# Shaping a minibinder for a Persicobacter DUF3859 protein

The target, a DUF3859 domain-containing protein from Persicobacter: MARKKKTAEVQMINYGEYEKWDREQLSLPDFKKLTDRVPAELDREFGYVLKISKGKGKRITFRIEHPGVKDEAGRVRPPFTGEVPINKNEYLFYLGDSVFGPTIEDKIGPWRMVTYIDGEQVADKTIYVDPV

The starting 94-residue minibinder: MSEFEKKLEEFLRKVFSSDPGLGKAGLDVYYVKKKNEVYLRFRGVFIDDKDPEEVRKAIARIRKELKKYIGKVSSEEFNEIAEKVKEELRKERQ

This is the structural model for those sequences.
């Protein structure tokens, strides 16, 4: 009897605000609190953690629709995107961003964070960065 | 397009298409002229706690290579190339 390939299983473990994250360590940030809002203060970290099961051999893609982050020339940048192949059947994936410099004003507003596995949407969460 | 700009484009295409061990998800690269520095910023990560040192070493190598273009490529051109490469890779994957 032939077995059909299993579909990846996704659980959002937490979302909201995380502790300041050292991106060079590339470990998961420590969860701070469940919220859909963070203040517009430098280095505030926000996003979500997904537990992905049965995903080996599949590909994560994601999109972050930011509120109008600008390049050095003052032009609004396109949505931030990326992709990651999945090499384990049990794994945690963090997707997030922070209030980063040099200008804080262009980080204020909605940050919609969408994750896909092999083209199927598995997460869609918006975190709001509020003026202080 | 200058020889430095072509070399930068080739390198950034390699970086942005790397597997998670080298180009952890959502790597953004930009040059800030006021600081005369190149920054690397990850937005999403698929983390295997077993290899944090190898990822850190890969980031250091990428940063070191990109610093060679400071003073060779204007910040405007650097950033335009980075965005262009990311957009091209996104289209190739659709």
């Amino acid at each position: 009897m032939a077995r059909k390939k299993k579909t990846a299983e996704v659980q959002m473990i937490n979302y909201g605000e995380y502790e300041k994250w050292d991106r060079e360590q590339l470990s998961l940030p420590d969860f701070k609190k469940l919220t859909d809002r963070v203040p517009a203060e430098l280095d505030r970290e926000f996003g979500y953690v997904l537990k992905i099961s049965k995903g080996k051999g599949k590909r994560i893609t994601f999109r972050i629709e930011h509120p109008g982050v600008k390049d050095e020339a003052g032009r609004v940048r396109p949505p931030f995107t990326g992709e990651v192949p999945i090499n384990k059947n049990e794994y945690l994936f963090y997707l997030g961003d922070s209030v980063f410099g040099p200008t804080i004003e262009d980080k204020i507003g909605p940050w919609r964070m969408v994750t896909y596995i092999d083209g199927e949407q598995v997460a869609d969460k918006t975190i709001y960065v509020d003026p202080v | 397009m200058s020889e430095f700009e072509k070399k930068l484009e080739e390198f950034l295409r390699k970086v942005f298409s790397s597997d998670p061990g080298l180009g952890k998800a959502g790597l953004d690269v930009y040059y800030v002229k006021k600081k005369n520095e190149v920054y690397l910023r990850f937005r999403g990560v698929f983390i295997d706690d077993k290899d944090p040192e190898e990822v850190r070493k890969a980031i250091a190598r990428i940063r070191k290579e990109l610093k060679k273009y400071i003073g060779k490529v204007s910040s405007e051109e650097f950033n335009e190339i980075a965005e262009k490469v990311k957009e091209e890779l996104r289209k190739e994957r659709q």

At the outset, the binder's second strand pairs with the target backbone at Y94 and G96. Nearby lie hydrophobic target residues, including W21, L26 and F93, and charged ones, including R23, E24, R77, E83 and D97. All structures and effects on binding here are computed, not measured.

## The central strand and its surroundings

Problem: What happens with R41Q in strand 2 and N79F, E83M and R93Y in helix 3?

Solution: The design ranks lower than the start, and cannot be placed reliably on the target. Binder R41, E83 and R93 originally form salt bridges with target D97, R77 and E83, respectively, while N79 only grazes the target. Neutral replacements cannot keep those charge pairs, a plausible cost.

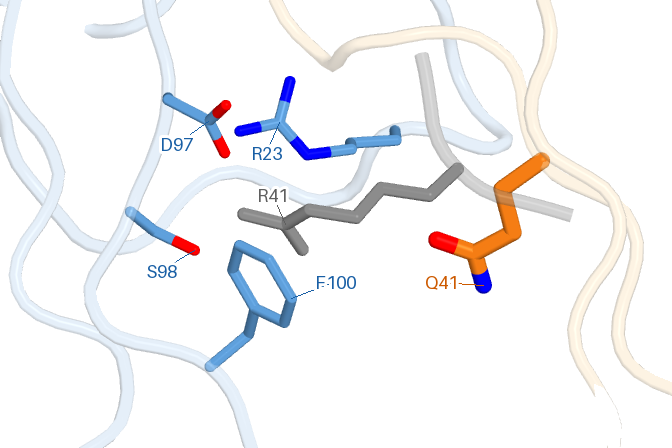
R41Q overlaid on the earlier pose, with the old side chain gray, the new one orange, and target R23, D97, S98 and F100 blue. The close-ups each come from a single predicted structure, whose polar contacts are dashed; some don't hold up in repeat predictions, and the text doesn't count them.

Problem: How does R93Y fare alongside I59Y in helix 2?

Solution: The pair is predicted to weaken binding, and its placement is uncertain. Tyrosine cannot reproduce the salt bridge from binder R93 to target E83, and may be too bulky where I59 just reaches target E24.

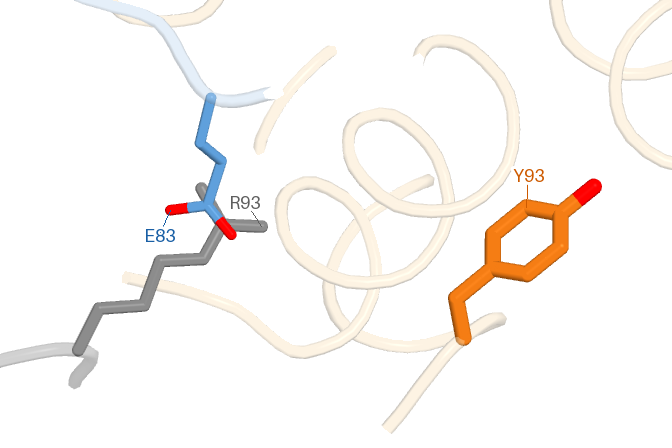
R93Y overlaid on the earlier pose, beside target E83.

Problem: What does I47M do in the loop after strand 2?

Solution: The ranking is about the same, so the start is retained. Isoleucine rests against target S27 and L28 and hydrogen-bonds through its backbone to target Y91; flexible methionine finds no lasting partner. Other contacts shift, and a new backbone bond between binder K24 and target E83 may help compensate.

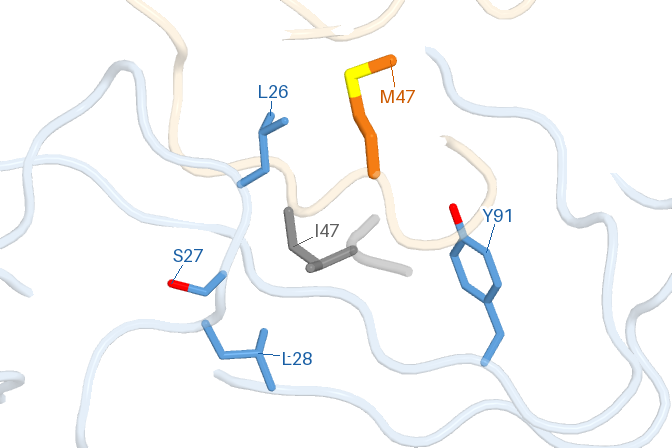
I47M near target L26, S27, L28 and Y91.

Problem: What follows from A25G in strand 1 and R63H in helix 2?

Solution: This design is expected to be a weaker binder, with no dependable bound arrangement. Histidine, shorter and mostly neutral, is unlikely to preserve the salt bridge to target E24. Glycine may also loosen the strand where alanine skims target F62, E83 and V84.

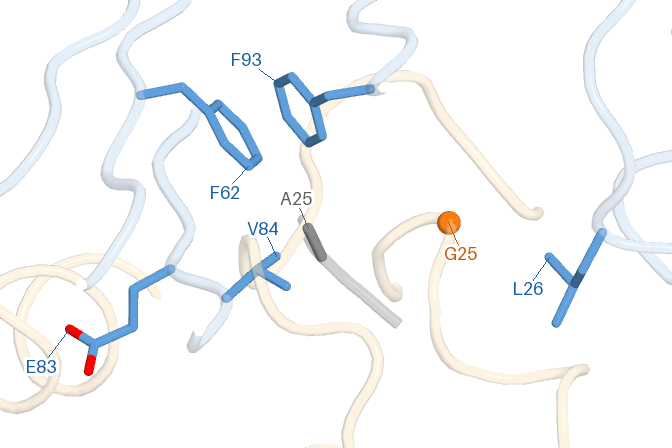
A25G overlaid on the earlier pose, near target F62, E83 and V84.

Problem: Does Y30S in strand 1 make a difference?

Solution: Predicted binding is essentially unchanged, and the swap is not kept. Tyrosine only brushes target F100, so there seems little to lose when serine makes no consistent contact.

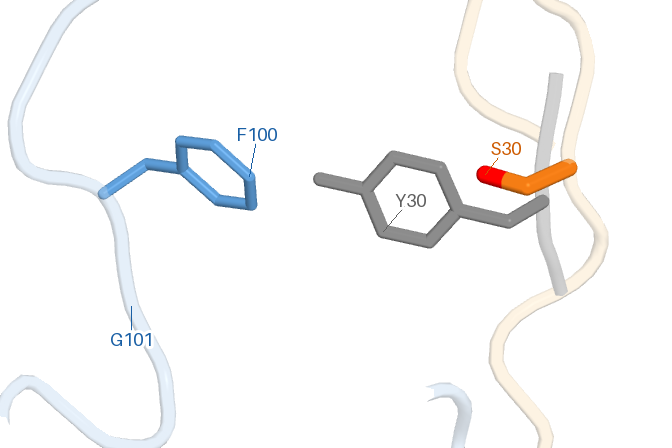
Y30S near target F100 and G101.

Problem: What about D48E, in the loop after strand 2?

Solution: It ranks about level with the start, which stays in place. The longer acid gives up contact with target Y91 and just reaches target N87. A backbone bond from binder K24 to target E83 appears, perhaps balancing the loss.

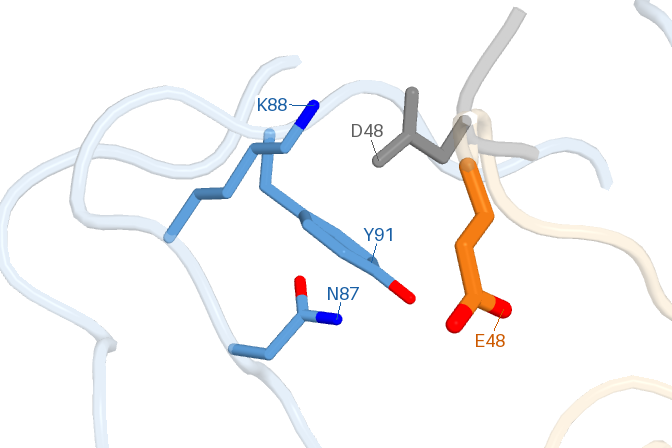
D48E near target N87, K88 and Y91.

Problem: How does R90I in helix 3 affect the design?

Solution: It is predicted to bind worse. Arginine lies against target T81, and a shorter, branched isoleucine may suit that polar spot poorly. Without a trustworthy model of the new complex, this remains an inference.

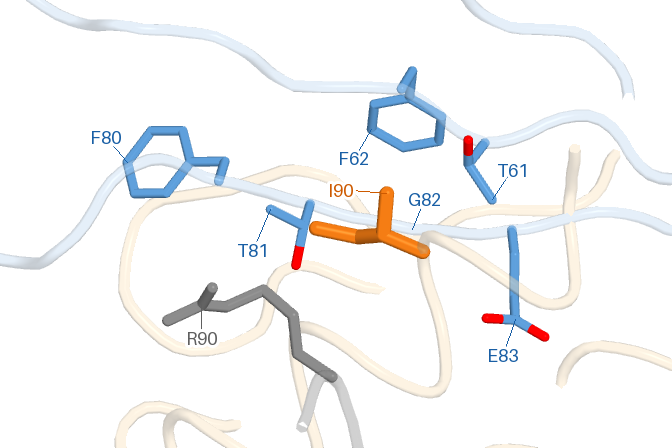
R90I overlaid on the earlier pose, near target F80, T81 and E83.

## The loops and the charged rim

Problem: What comes of E9A in helix 1, Y30N in strand 1 and the loop swaps K24Y and I47N?

Solution: The design ranks higher and becomes the best design so far, carrying all four swaps forward. Binder N47 keeps contact with target L28 and trades target S27 and Y91 for L92, bonding to that residue's backbone through both its own backbone and its side chain. This extends the strand pairing and may explain the gain, though no swap is isolated. Binder Y24 grazes target E83 and V84, while A9 and N30 have no stable partners.

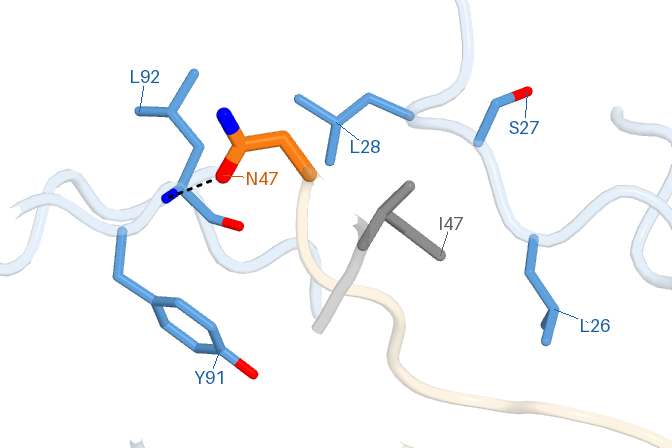
I47N near target S27, L28, Y91 and L92.

Problem: What is the effect of G23D in a loop, G26Q and R43G in the strands, and E83F in helix 3?

Solution: Binding is predicted to be far weaker, and no reliable complex emerges. Binder R43 spans target F62, I64 and F80 and forms a salt bridge with target D97; glycine removes that whole side chain. The other positions touch only lightly, though replacing two glycines could add crowding.

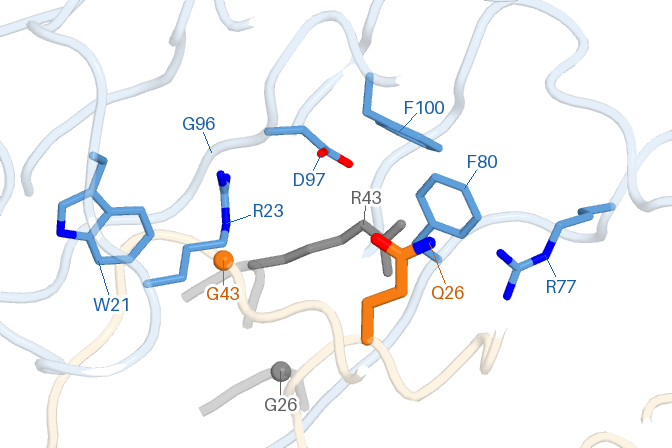
R43G and G26Q overlaid on the earlier pose, near target F80, G96 and D97.

Problem: Where do the loop swap D49E and the helix swaps I59L, E76I and R93L lead?

Solution: The design ranks far lower, with its docking unresolved. Leucine cannot keep the salt bridge from binder R93 to target E83, and I59L may disturb the fit against target E24. Binder D49 and E76 have only marginal contacts to lose.

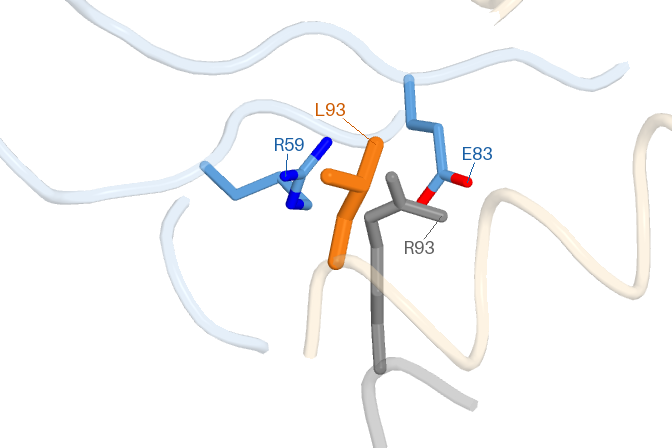
R93L overlaid on the earlier pose, beside target R59 and E83.

Problem: What do R41W in strand 2 and V73I in a loop bring?

Solution: The design is predicted to bind much more tightly, and both swaps join the best design so far. Like arginine, tryptophan lies against target R23 and F100, but it brings no positive charge near R23. A hydrogen bond to target D97 replaces the salt bridge, and the bond to target S98 goes. Relieved repulsion and a broad ring probably help; I73 makes no steady contact, but its share is untested.

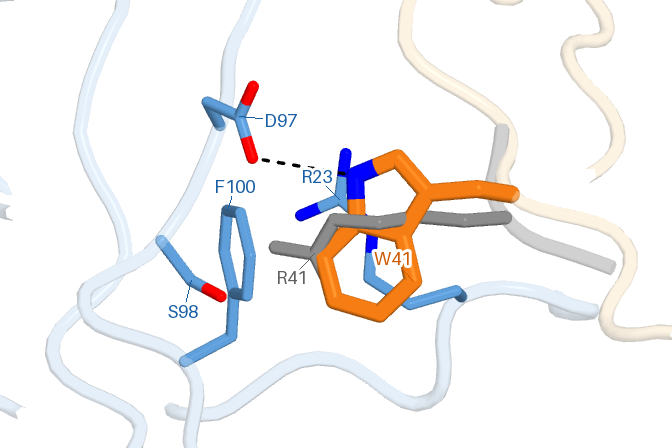
R41W among target R23, D97, S98 and F100.

Problem: What happens when N30Y returns tyrosine to strand 1?

Solution: The swap is predicted to strengthen binding and is carried forward. Asparagine hardly reaches target R77, whereas tyrosine rests against it, and aromatic rings suit arginine's flat, charged end. Binder E83 loses its salt bridge to that arginine, but binder K86 also stops pressing a like charge near it. Since Y30S is neutral in the starting design, the ring's value seems to depend on context.

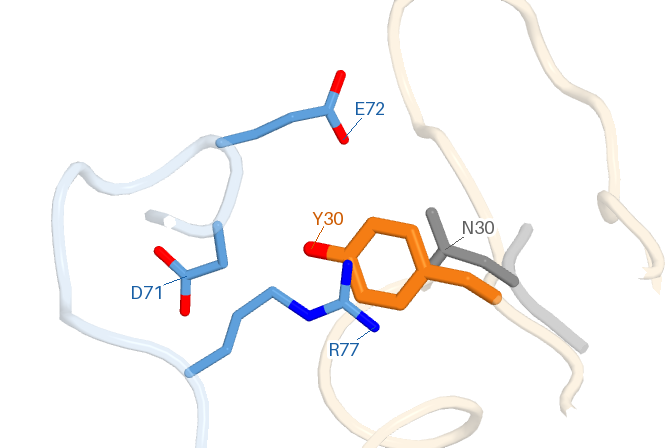
N30Y near target D71, E72 and R77.

## The hydrophobic patch and flanking helices

Problem: How do W41R and V45L in strand 2 combine with N47D in the next loop and A58K in helix 2?

Solution: Together they rank far below the best design so far. Binder R41 again puts positive charge beside target R23, and D47 keeps the backbone pairing with target L92 but lacks the amide that donates the extra hydrogen bond. Both are plausible costs. Binder L45 still meets target W21 and L26, while K58 has no regular partner.

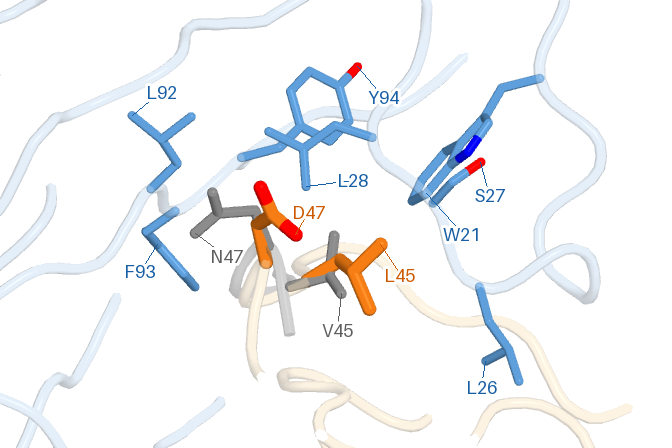
V45L and N47D near target W21, L26, L28, L92 and Y94.

Problem: What results from S17I and R63Q in the helices, with D28S and V32F in strand 1?

Solution: A much weaker binder is expected. Position 63 loses its salt bridge to target E24, position 17 its backbone bond to target R59, and position 28 its faint contact with target R77. New contacts, including binder F32 against target E72, apparently cannot compensate.

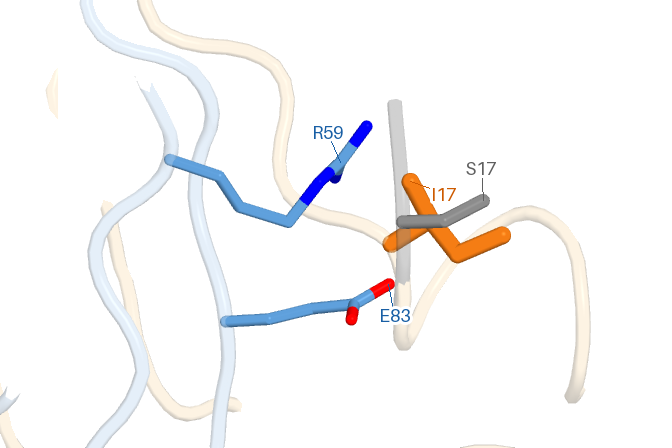
S17I near target R59 and E83.

Problem: How does the design respond to G23S in a loop and V45T in strand 2?

Solution: It is predicted to bind more weakly. Threonine retains valine's contacts with target W21, L26 and Y94 and adds a hydrogen bond to the L26 backbone, while binder S23 stays peripheral. The contacts do not readily explain the drop; burying a hydroxyl or losing glycine's flexibility might.

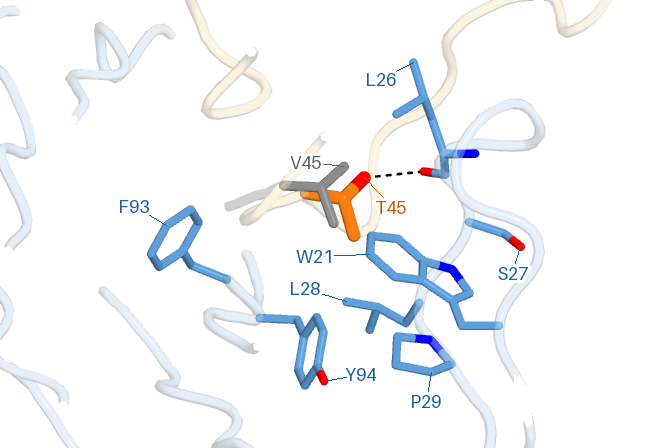
V45T near target W21, L26, L28 and Y94.

Problem: What about S17N in helix 1, Y30K and R43Q in the strands, and K34E in a loop?

Solution: This set is predicted to bind far worse and has no well-defined position on the target. Glutamine cannot maintain the salt bridge to target D97, and lysine puts a like charge where the ring meets target R77. The backbone bonds from binder S17 and K34 may suffer too.

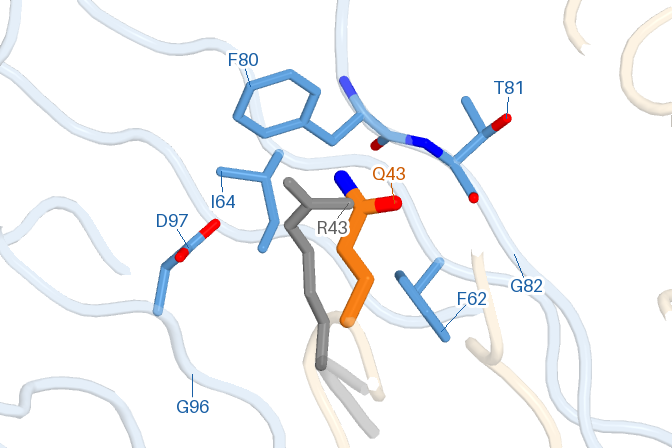
R43Q overlaid on the earlier pose, near target F62, I64, F80 and D97.

Problem: What do the strand swaps V32N, E37K and V45R do with the loop swap N47I?

Solution: The design ranks much lower. Binder R45 keeps its backbone pairing but brings a charge among hydrophobic target W21, L26 and L28, probably at a cost. Binder I47 loses the side-chain bond to target L92, and Y30 no longer rests on target R77. Positions 32 and 37 remain marginal.

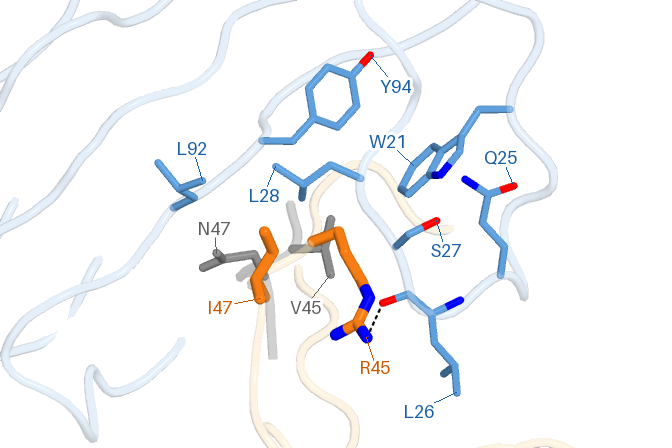
V45R and N47I near target W21, L26, L28, L92 and Y94.

Problem: How does V45T fare with Y24T in a loop and R63K and E76V in the helices?

Solution: The swaps are predicted to weaken binding greatly. Shrinking binder Y24 removes its contact with target L26, and T45 keeps its backbone bond to target Y94 but no longer nestles against it. Binder K63 preserves the salt bridge to target E24 and V76 stays peripheral, so reduced hydrophobic contact is the likelier cause.

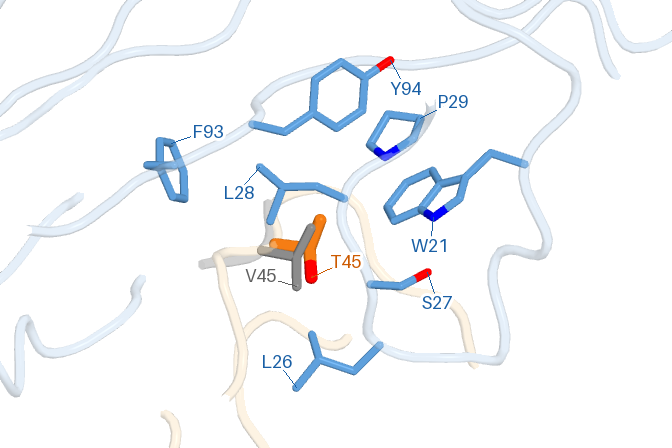
V45T beside target W21, L26 and Y94.

Problem: What changes with L40V in strand 2 and R93L in helix 3?

Solution: The pair ranks far lower. Binder L93 still touches target R59 and E83, but loses target T61 and the salt bridge to E83. That may outweigh the relief of repulsion from target R59. Position 40 gives up only a glancing contact with target E24, though valine could alter the binder's own packing.

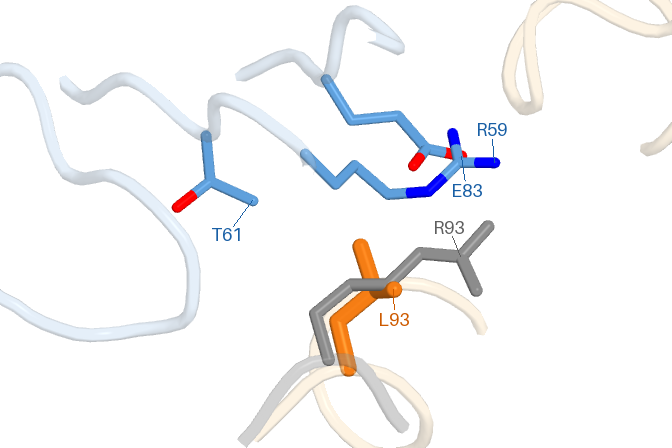
R93L near target R59, T61 and E83.

## The whole interface

The best design overall comes from the N30Y swap and ranks far higher than the start. It carries E9A, K24Y, R41W, I47N and V73I, with tyrosine restored at position 30.

Its sequence: MSEFEKKLAEFLRKVFSSDPGLGYAGLDVYYVKKKNEVYLWFRGVFNDDKDPEEVRKAIARIRKELKKYIGKISSEEFNEIAEKVKEELRKERQ

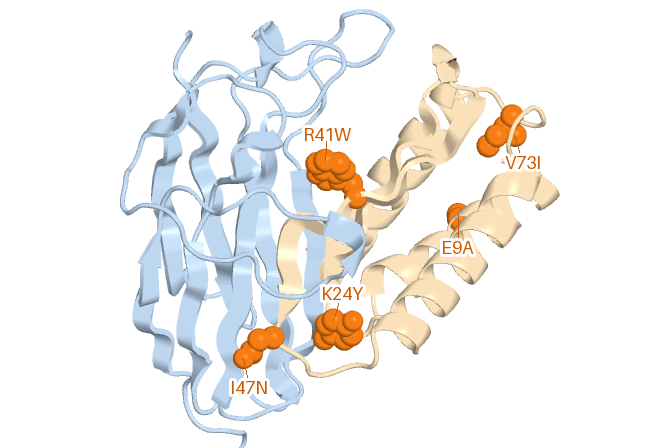
The final complex, with the target pale blue, the binder pale orange and side chains that differ from the start as orange spheres.

The predictions favor a binder strand and adjoining loop that pair with target L92, Y94 and G96. Along that stretch they favor tryptophan at 41 beside target R23 and F100, arginine at 43 for target D97, compact nonpolar valine at 45, and a hydrogen-bonding amide at 47. Binder F46, never swapped, fills a broad hydrophobic patch. Around this core, they favor aromatic rings at 24 and 30, for target L26 and R77, and positive charges at 63 and 93, for target E24 and E83.

They argue against removing arginine from binder positions 43, 90 or 93, neutralizing 63, making 45 polar or charged, or adding positive charge at 30 or 41. Most of these preferences rest on combined swaps; the gain from tyrosine at 30 and the cost of isoleucine at 90 are the ones seen in isolation.